# Designing a minibinder against an Apple domain-containing protein

The target was an Apple domain-containing protein from Nippostrongylus brasiliensis.

Target sequence: MRKAQRYLVGFEERTMNGTDLNGCFQGCLQATAFYCASVNYSDKKKLCTLNGGNLHLNDVQLQPSKMFDYYENQCNLDQNSRKGTVE

Starting binder sequence: SKEYIKLLRAIAKLLNVAQKMSKKSRKKYIRRLLRIFRDNRRLRRAARNARIMLEDEEEGEEPSPEEEREAERLLREVRRARRRYRRAQAQ

Predicted complex (target, then binder):
């Protein structure tokens, strides 16, 4: 899931510089020190922030941002497809 | 922790108001957040990242006295939420 021009504040665990979007996703998928639930990515800045949370946590809202896009970890995109979960 | 989420909501309210202000005013509120959070690595990181996020936002206007009062009220809410969060961590 992608939210253009949005930034998740407060859950940053790691920041990577000089990264394209695929490198940002690879960093998220390869994270072992924490569960990477989402990323904030800026193509202009080549800046990737790996988050340990996502927008579904406890009524957290995304901040507007011209330079960043918010992406959820695709391995966790369908939270309602888990057993016992209703859409 | 629910106290952390409440703190993040208070920060978000302040950032939403500050984002519409001049760059000078945004810097003022970010520096105040950094001071409030200087004893907490995660919160300082969040404030620094908020500064980076806001650097390229369009220049807003000087805040009206009403907008300044609202921002100051929200900053007090952040301070209160931080105190509650610290108490919860100490338990």
């Amino acid at each position: 899931m992608r939210k253009a021009q949005r930034y998740l504040v407060g859950f940053e665990e790691r920041t990577m510089n000089g990264t394209d979007l695929n490198g940002c996703f690879q960093g998220c998928l390869q994270a072992t020190a924490f569960y990477c639930a989402s990323v904030n990515y800026s193509d202009k800045k080549k800046l990737c922030t790996l988050n340990g949370g996502n927008l579904h946590l406890n009524d957290v809202q995304l901040q507007p941002s011209k330079m960043f896009d918010y992406y959820e970890n695709q391995c966790n995109l369908d939270q309602n497809s888990r057993k016992g979960t209703v859409e | 922790s629910k106290e952390y989420i409440k703190l993040l909501r208070a920060i978000a309210k302040l950032l939403n108001v500050a984002q519409k202000m001049s760059k000078k005013s945004r810097k003022k509120y970010i520096r105040r957040l950094l001071r409030i959070f200087r004893d907490n690595r995660r919160l300082r990181r969040a404030a620094r990242n908020a500064r980076i996020m806001l650097e390229d936002e369009e220049e807003g206007e000087e805040p009206s006295p009403e907008e300044e009062r609202e921002a100051e009220r929200l900053l007090r809410e952040v301070r209160r939420a931080r105190r509650r969060y610290r108490r919860a961590q100490a338990q």

All structures and effects on binding described here were estimates from a predictive model, and none was measured.

## Around target Q63 and P64

Per the model, Q19R in binder helix 1 greatly boosted affinity. Glutamine had hydrogen-bonded to the backbone of target P64. Arginine kept that bond, lay against P64 and added a bond to target Q63, probably thanks to its length and multiple donors. This mutant became the parent sequence.

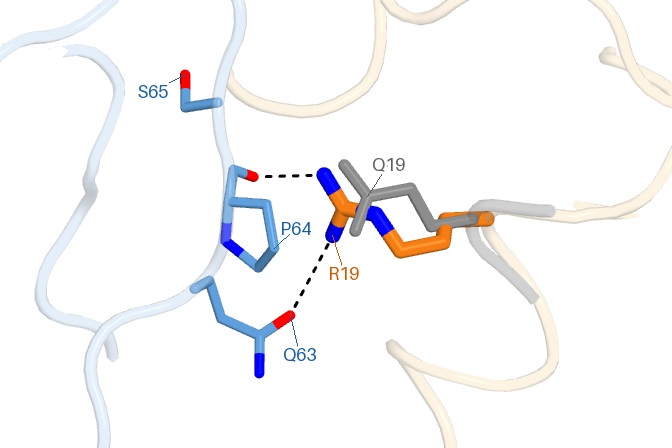
Q19R near target Q63, P64 and S65, with the old side chain gray, the new one orange and target residues blue. Here and below, any dashes link polar atoms that lie close in one sampled model; a bond that most other predictions lack is treated as absent in the text.

Binder helix 3 was changed by R42Y, R45H and M53Y, and a large predicted impairment followed. Position 42 lost its salt bridge to target E13, while H45 preserved the contacts with target E12. Y53 gained contacts, but binder N16 and R19 stopped bonding to target Q63. No single substitution could be blamed, and the parent sequence stayed.

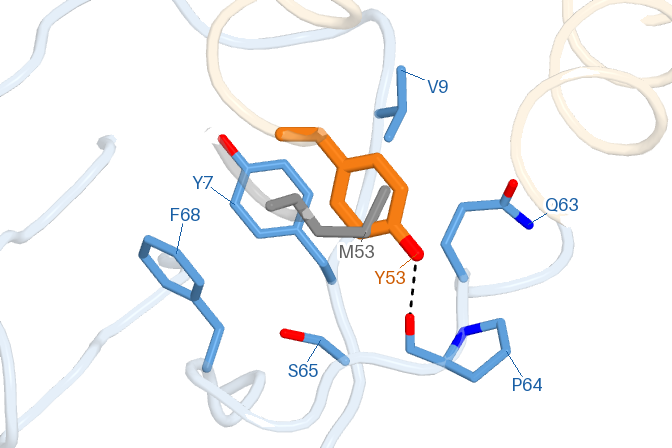
M53Y among target Y7, V9, Q63, P64, S65 and F68.

R19S seemed to hurt modelled binding badly. Serine only grazed target Q63, apparently too short to make arginine's bonds, and binder L15 and N16 lost their hold on Q63 too. R19 was retained.

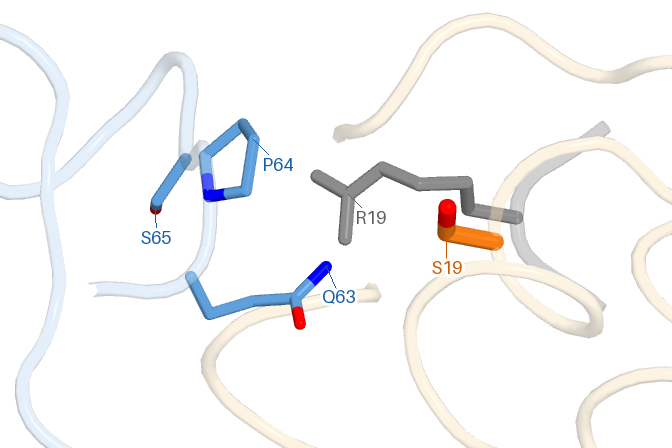
R19S beside target Q63, P64 and S65.

## The target's Y7 to E12 stretch and its surroundings

For N49F and M53N in helix 3, with E58Q in the following loop, the computed consequence was a large loss. F49 traded target E12 for aromatic contacts with Y7 and F68. N53 hydrogen-bonded to target S65 but left Q63, and position 58 stayed marginal. Binder N16, R19 and D56 each lost a polar link, perhaps outweighing the new packing. All three substitutions were dropped.

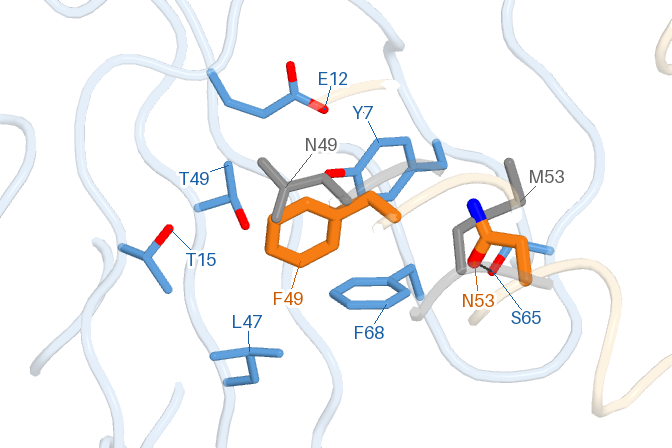
N49F and M53N near target Y7, E12, S65 and F68.

Per the model, I5W and L8I in helix 1, with E57S in the loop, sharply lowered affinity. W5 exchanged target V60 for F11, I8 lost F11, and S57 gave up the hydrogen bond to the target K66 backbone. Either the reshaped hydrophobic patch or the shortened loop side chain could have been responsible. The parent sequence was unchanged.

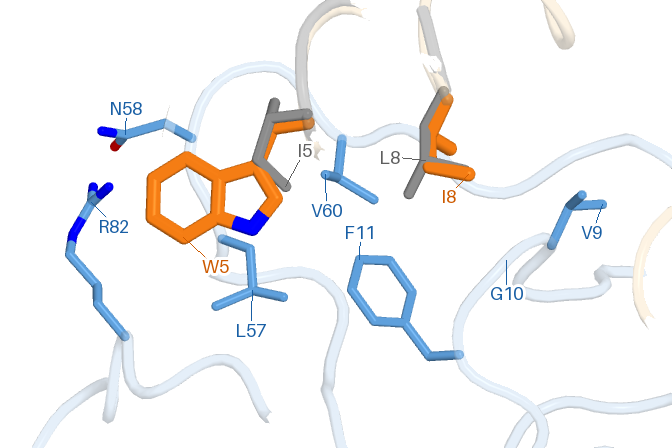
I5W and L8I near target G10, F11, N58 and V60.

Helix 3 was changed by A46I, with no net effect on predicted binding. Alanine had skimmed target V9, G10 and E12, whereas isoleucine rested on G10. The extra bulk appeared tolerated but unrewarded, and was not kept.

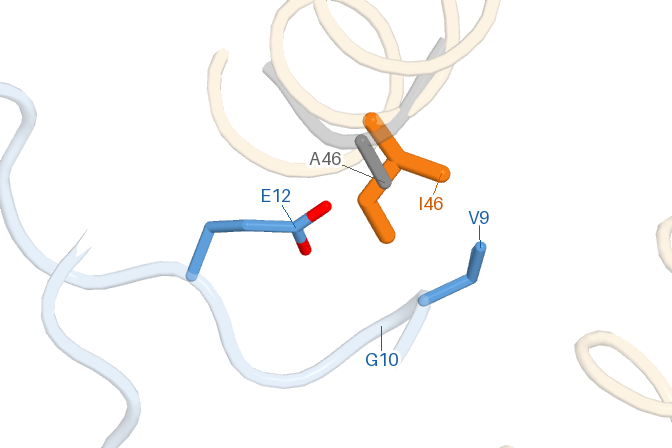
A46I facing target V9, G10 and E12.

## The helices and the loop after helix 3

L15Y, R42Y and E57S together seemed very damaging to modelled binding. The original residues had engaged target Q63, E13 and K66, respectively. The mutant could not be placed on the target with confidence, so its contacts offered no explanation. It was discarded.

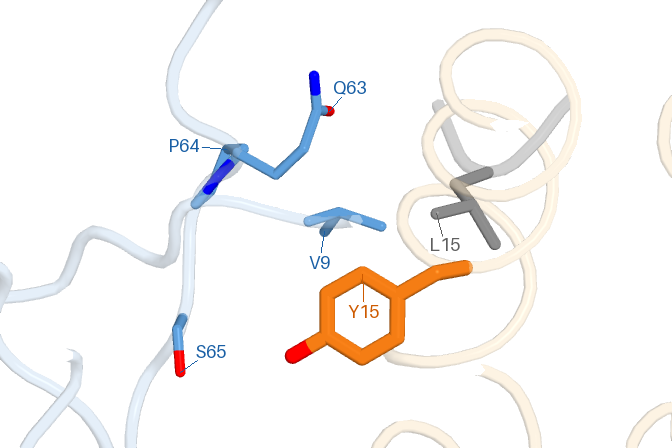
L15Y near target V9, Q63, P64 and S65.

The predicted consequence of Y4T and I5L in helix 1, with D56E in the loop, was a large loss. Threonine lacked tyrosine's hydrogen bond and packing at target G10, and L5 made only glancing contacts. The longer E56 moved its salt bridge from target K45 to K44. A loosened start to helix 1 was one plausible cause, and the parent sequence stood.

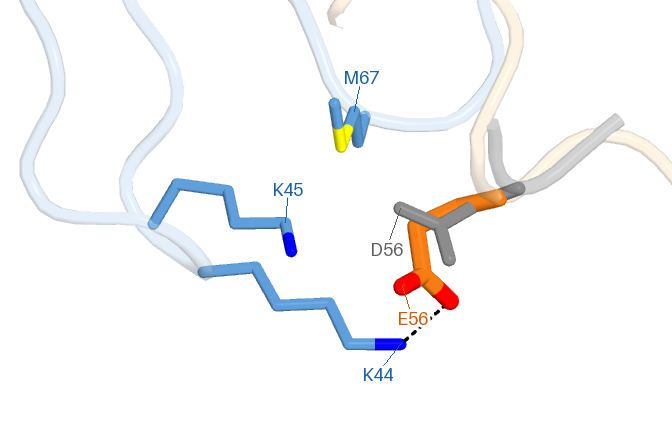
D56E beside target K44, K45 and M67.

Per the model, A12N in helix 1 boosted affinity. Alanine had hardly reached target Q63, whereas N12 packed against it and hydrogen-bonded through both side chain and backbone. An amide can donate and accept hydrogen bonds, which probably suited the glutamine opposite. A12N joined Q19R in the parent sequence.

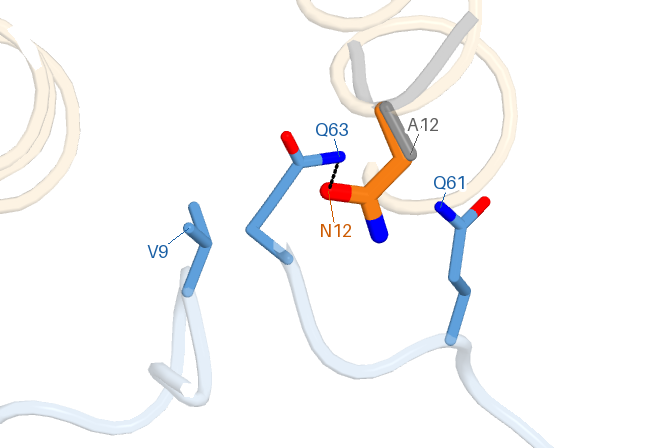
A12N near target V9, Q61 and Q63.

The binder loop was changed by E57F, and what followed was severe impairment of computed binding. Phenylalanine lay against target P64, S65 and K66 but lost the hydrogen bond to the K66 backbone. Binder R19 also lost its bond to target P64. Packing was apparently a poor replacement for these polar links, so E57 stayed.

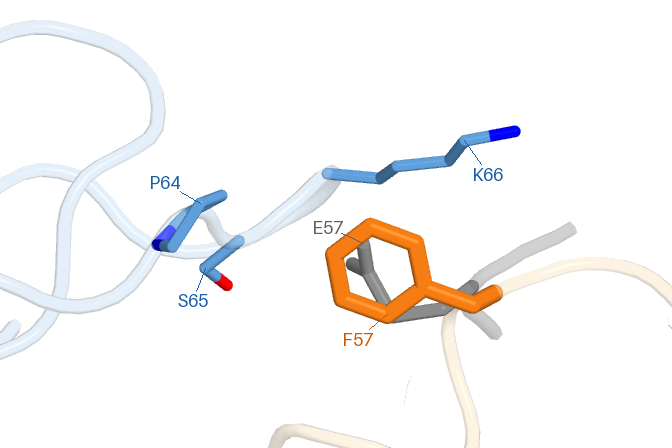
E57F against target P64, S65 and K66.

A46L and A50I in helix 3, with E59D in the loop, seemed to help predicted binding. Position 50 had made no steady contact, but isoleucine reached target V9, as binder M53 now did. L46 stayed peripheral, and neither residue at 59 held the target. Better hydrophobic cover of V9 was a plausible explanation, though no mutant isolated it. All three entered the parent sequence.

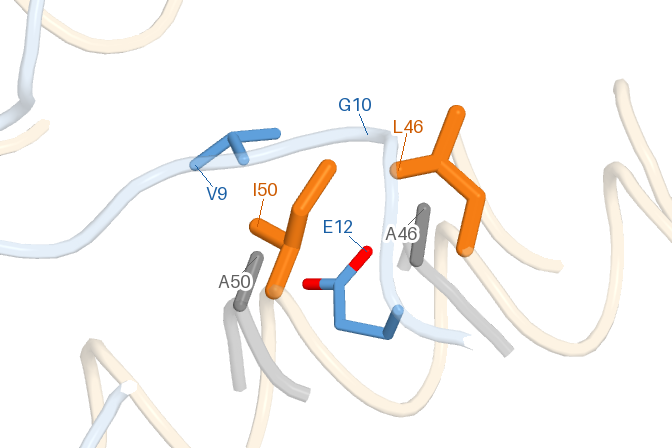
A46L and A50I near target V9, G10 and E12.

## The edges of the interface

For S1L, at the binder's N-terminus, the modelled consequence was a large loss. Serine had brushed target V86 and E87, leucine made no lasting contact, and binder Y4 left V86. Such small changes did not explain the size of the effect. S1 was kept.

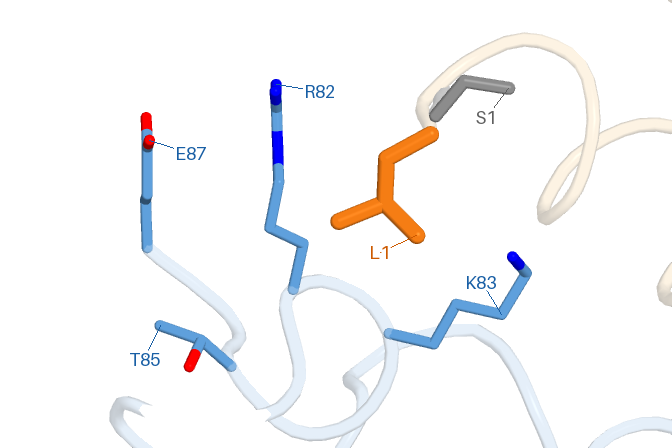
S1L near target R82, K83, T85 and E87.

Per the model, R9K in helix 1, with I52W and M53D in helix 3, greatly lowered affinity. K9 lost arginine's links to target N58 and D59, and W52 shifted from target F68 to T15 and L47. D53 bonded to target S65 but left V9 and Q63, placing a charge beside target Y7 and F68, which may have been costly. None was adopted.

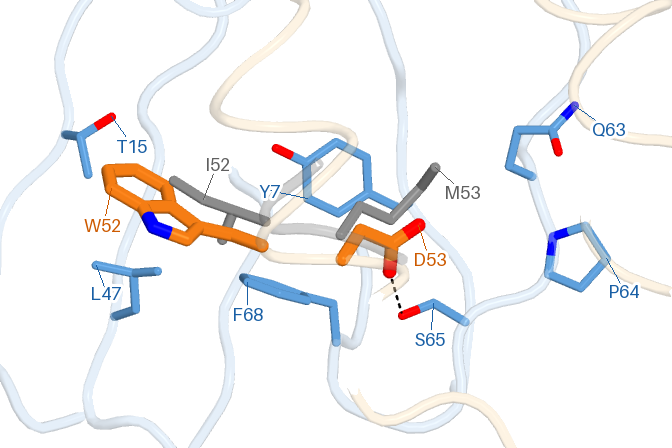
I52W and M53D near target Y7, T15, L47, S65 and F68.

The binder was changed by R9K alone, with essentially no effect on predicted binding. The salt bridge to target D59 and the bond to the N58 backbone disappeared again, so they seemed dispensable. This pointed to I52W, M53D or their combination in the previous loss. The parent sequence kept R9.

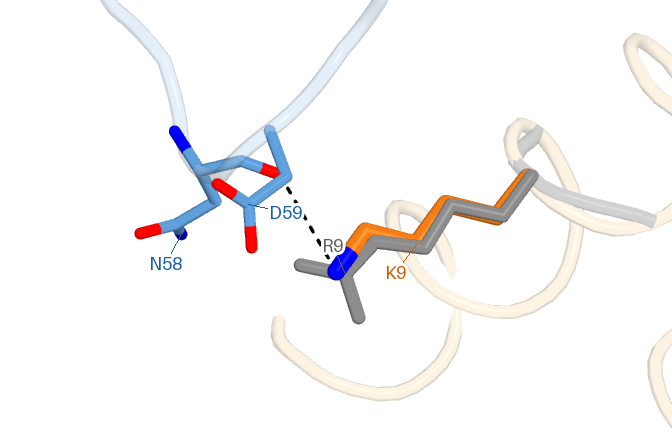
R9K beside target N58 and D59.

E57M seemed to hurt computed binding. Methionine only skimmed target P64, S65 and K66. Like serine and phenylalanine, it lacked glutamate's hydrogen bond to the K66 backbone, suggesting that this position needed a polar group with enough reach. E57 remained.

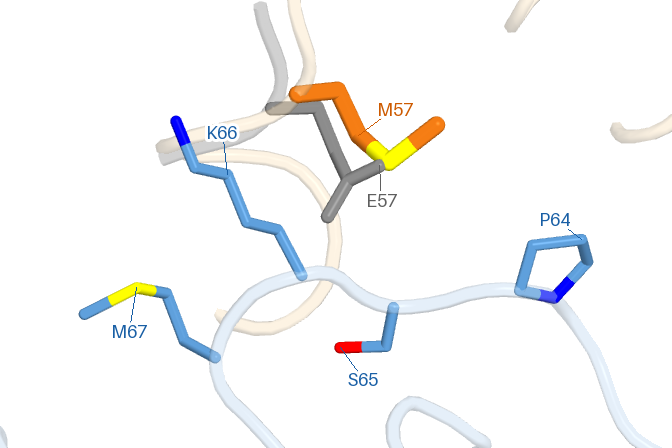
E57M near target P64, S65, K66 and M67.

For I52T, the predicted consequence was no real difference. Isoleucine had rested on target F68, while the smaller threonine made only faint contacts. That packing may have mattered little, or new contacts from binder S1 to target V86 and E87 may have compensated. The parent sequence was retained.

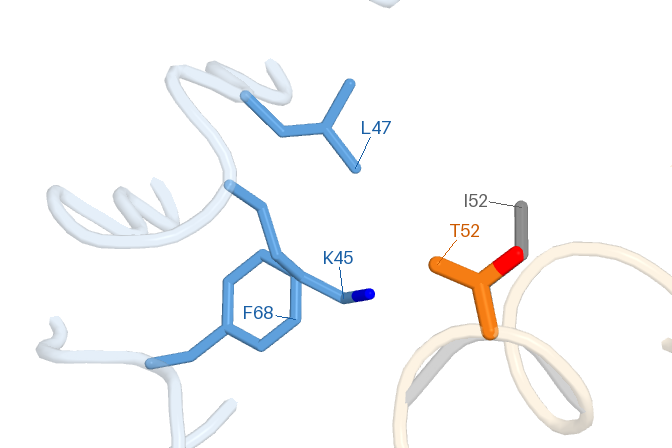
I52T near target K45, L47 and F68.

Per the model, R19E lowered affinity. Glutamate held no steady contact where arginine had engaged target Q63 and P64, and binder N12 also lost its bond to Q63. A carboxylate cannot donate a hydrogen bond to a backbone carbonyl, which probably contributed. R19 stayed.

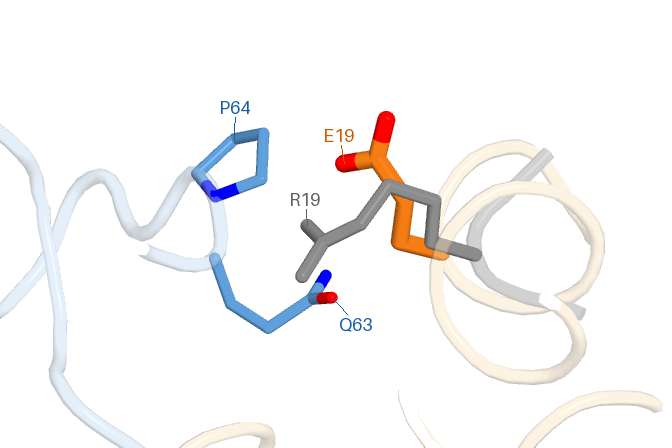
R19E beside target Q63 and P64.

## The interface as a whole

The best design carried A12N, Q19R, A46L, A50I and E59D. Its complex was confidently modelled, and it was predicted to bind far better than the starting binder.

Final binder sequence: SKEYIKLLRAINKLLNVARKMSKKSRKKYIRRLLRIFRDNRRLRRLARNIRIMLEDEEDGEEPSPEEEREAERLLREVRRARRRYRRAQAQ

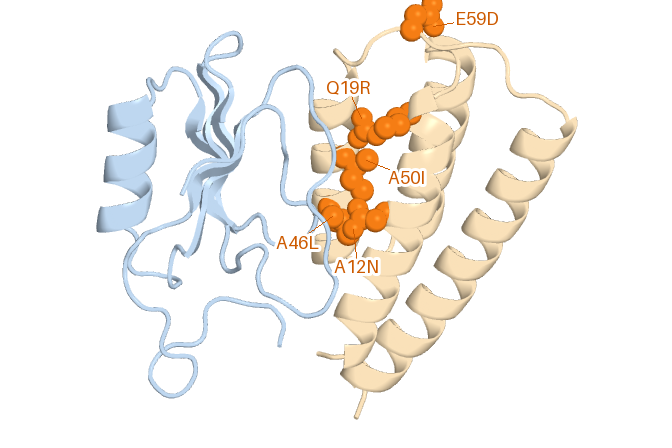
The final complex, with the target pale blue, the binder pale orange and side chains that differ from the start as orange spheres.

The predictions most clearly favored hydrogen bonding to the target's Q63 to K66 loop. That meant an amide at binder position 12, a long donor such as arginine at 19 and glutamate at 57, with N16 also bonding to Q63.

With less certainty, because the substitutions came in groups, they favored hydrophobic I50 and M53 over target V9, and Y4, I5 and L8 over target G10, F11 and V60. Binder E55 and D56 paired with target K45 in the best design. Lysine at 9, isoleucine at 46 and threonine at 52 were tolerated without predicted gain.

The predictions argued against short or acidic side chains at 19, hydrophobic ones at 57 and leucine at 1. Every mutant replacing M53 also fared much worse, although each carried other substitutions.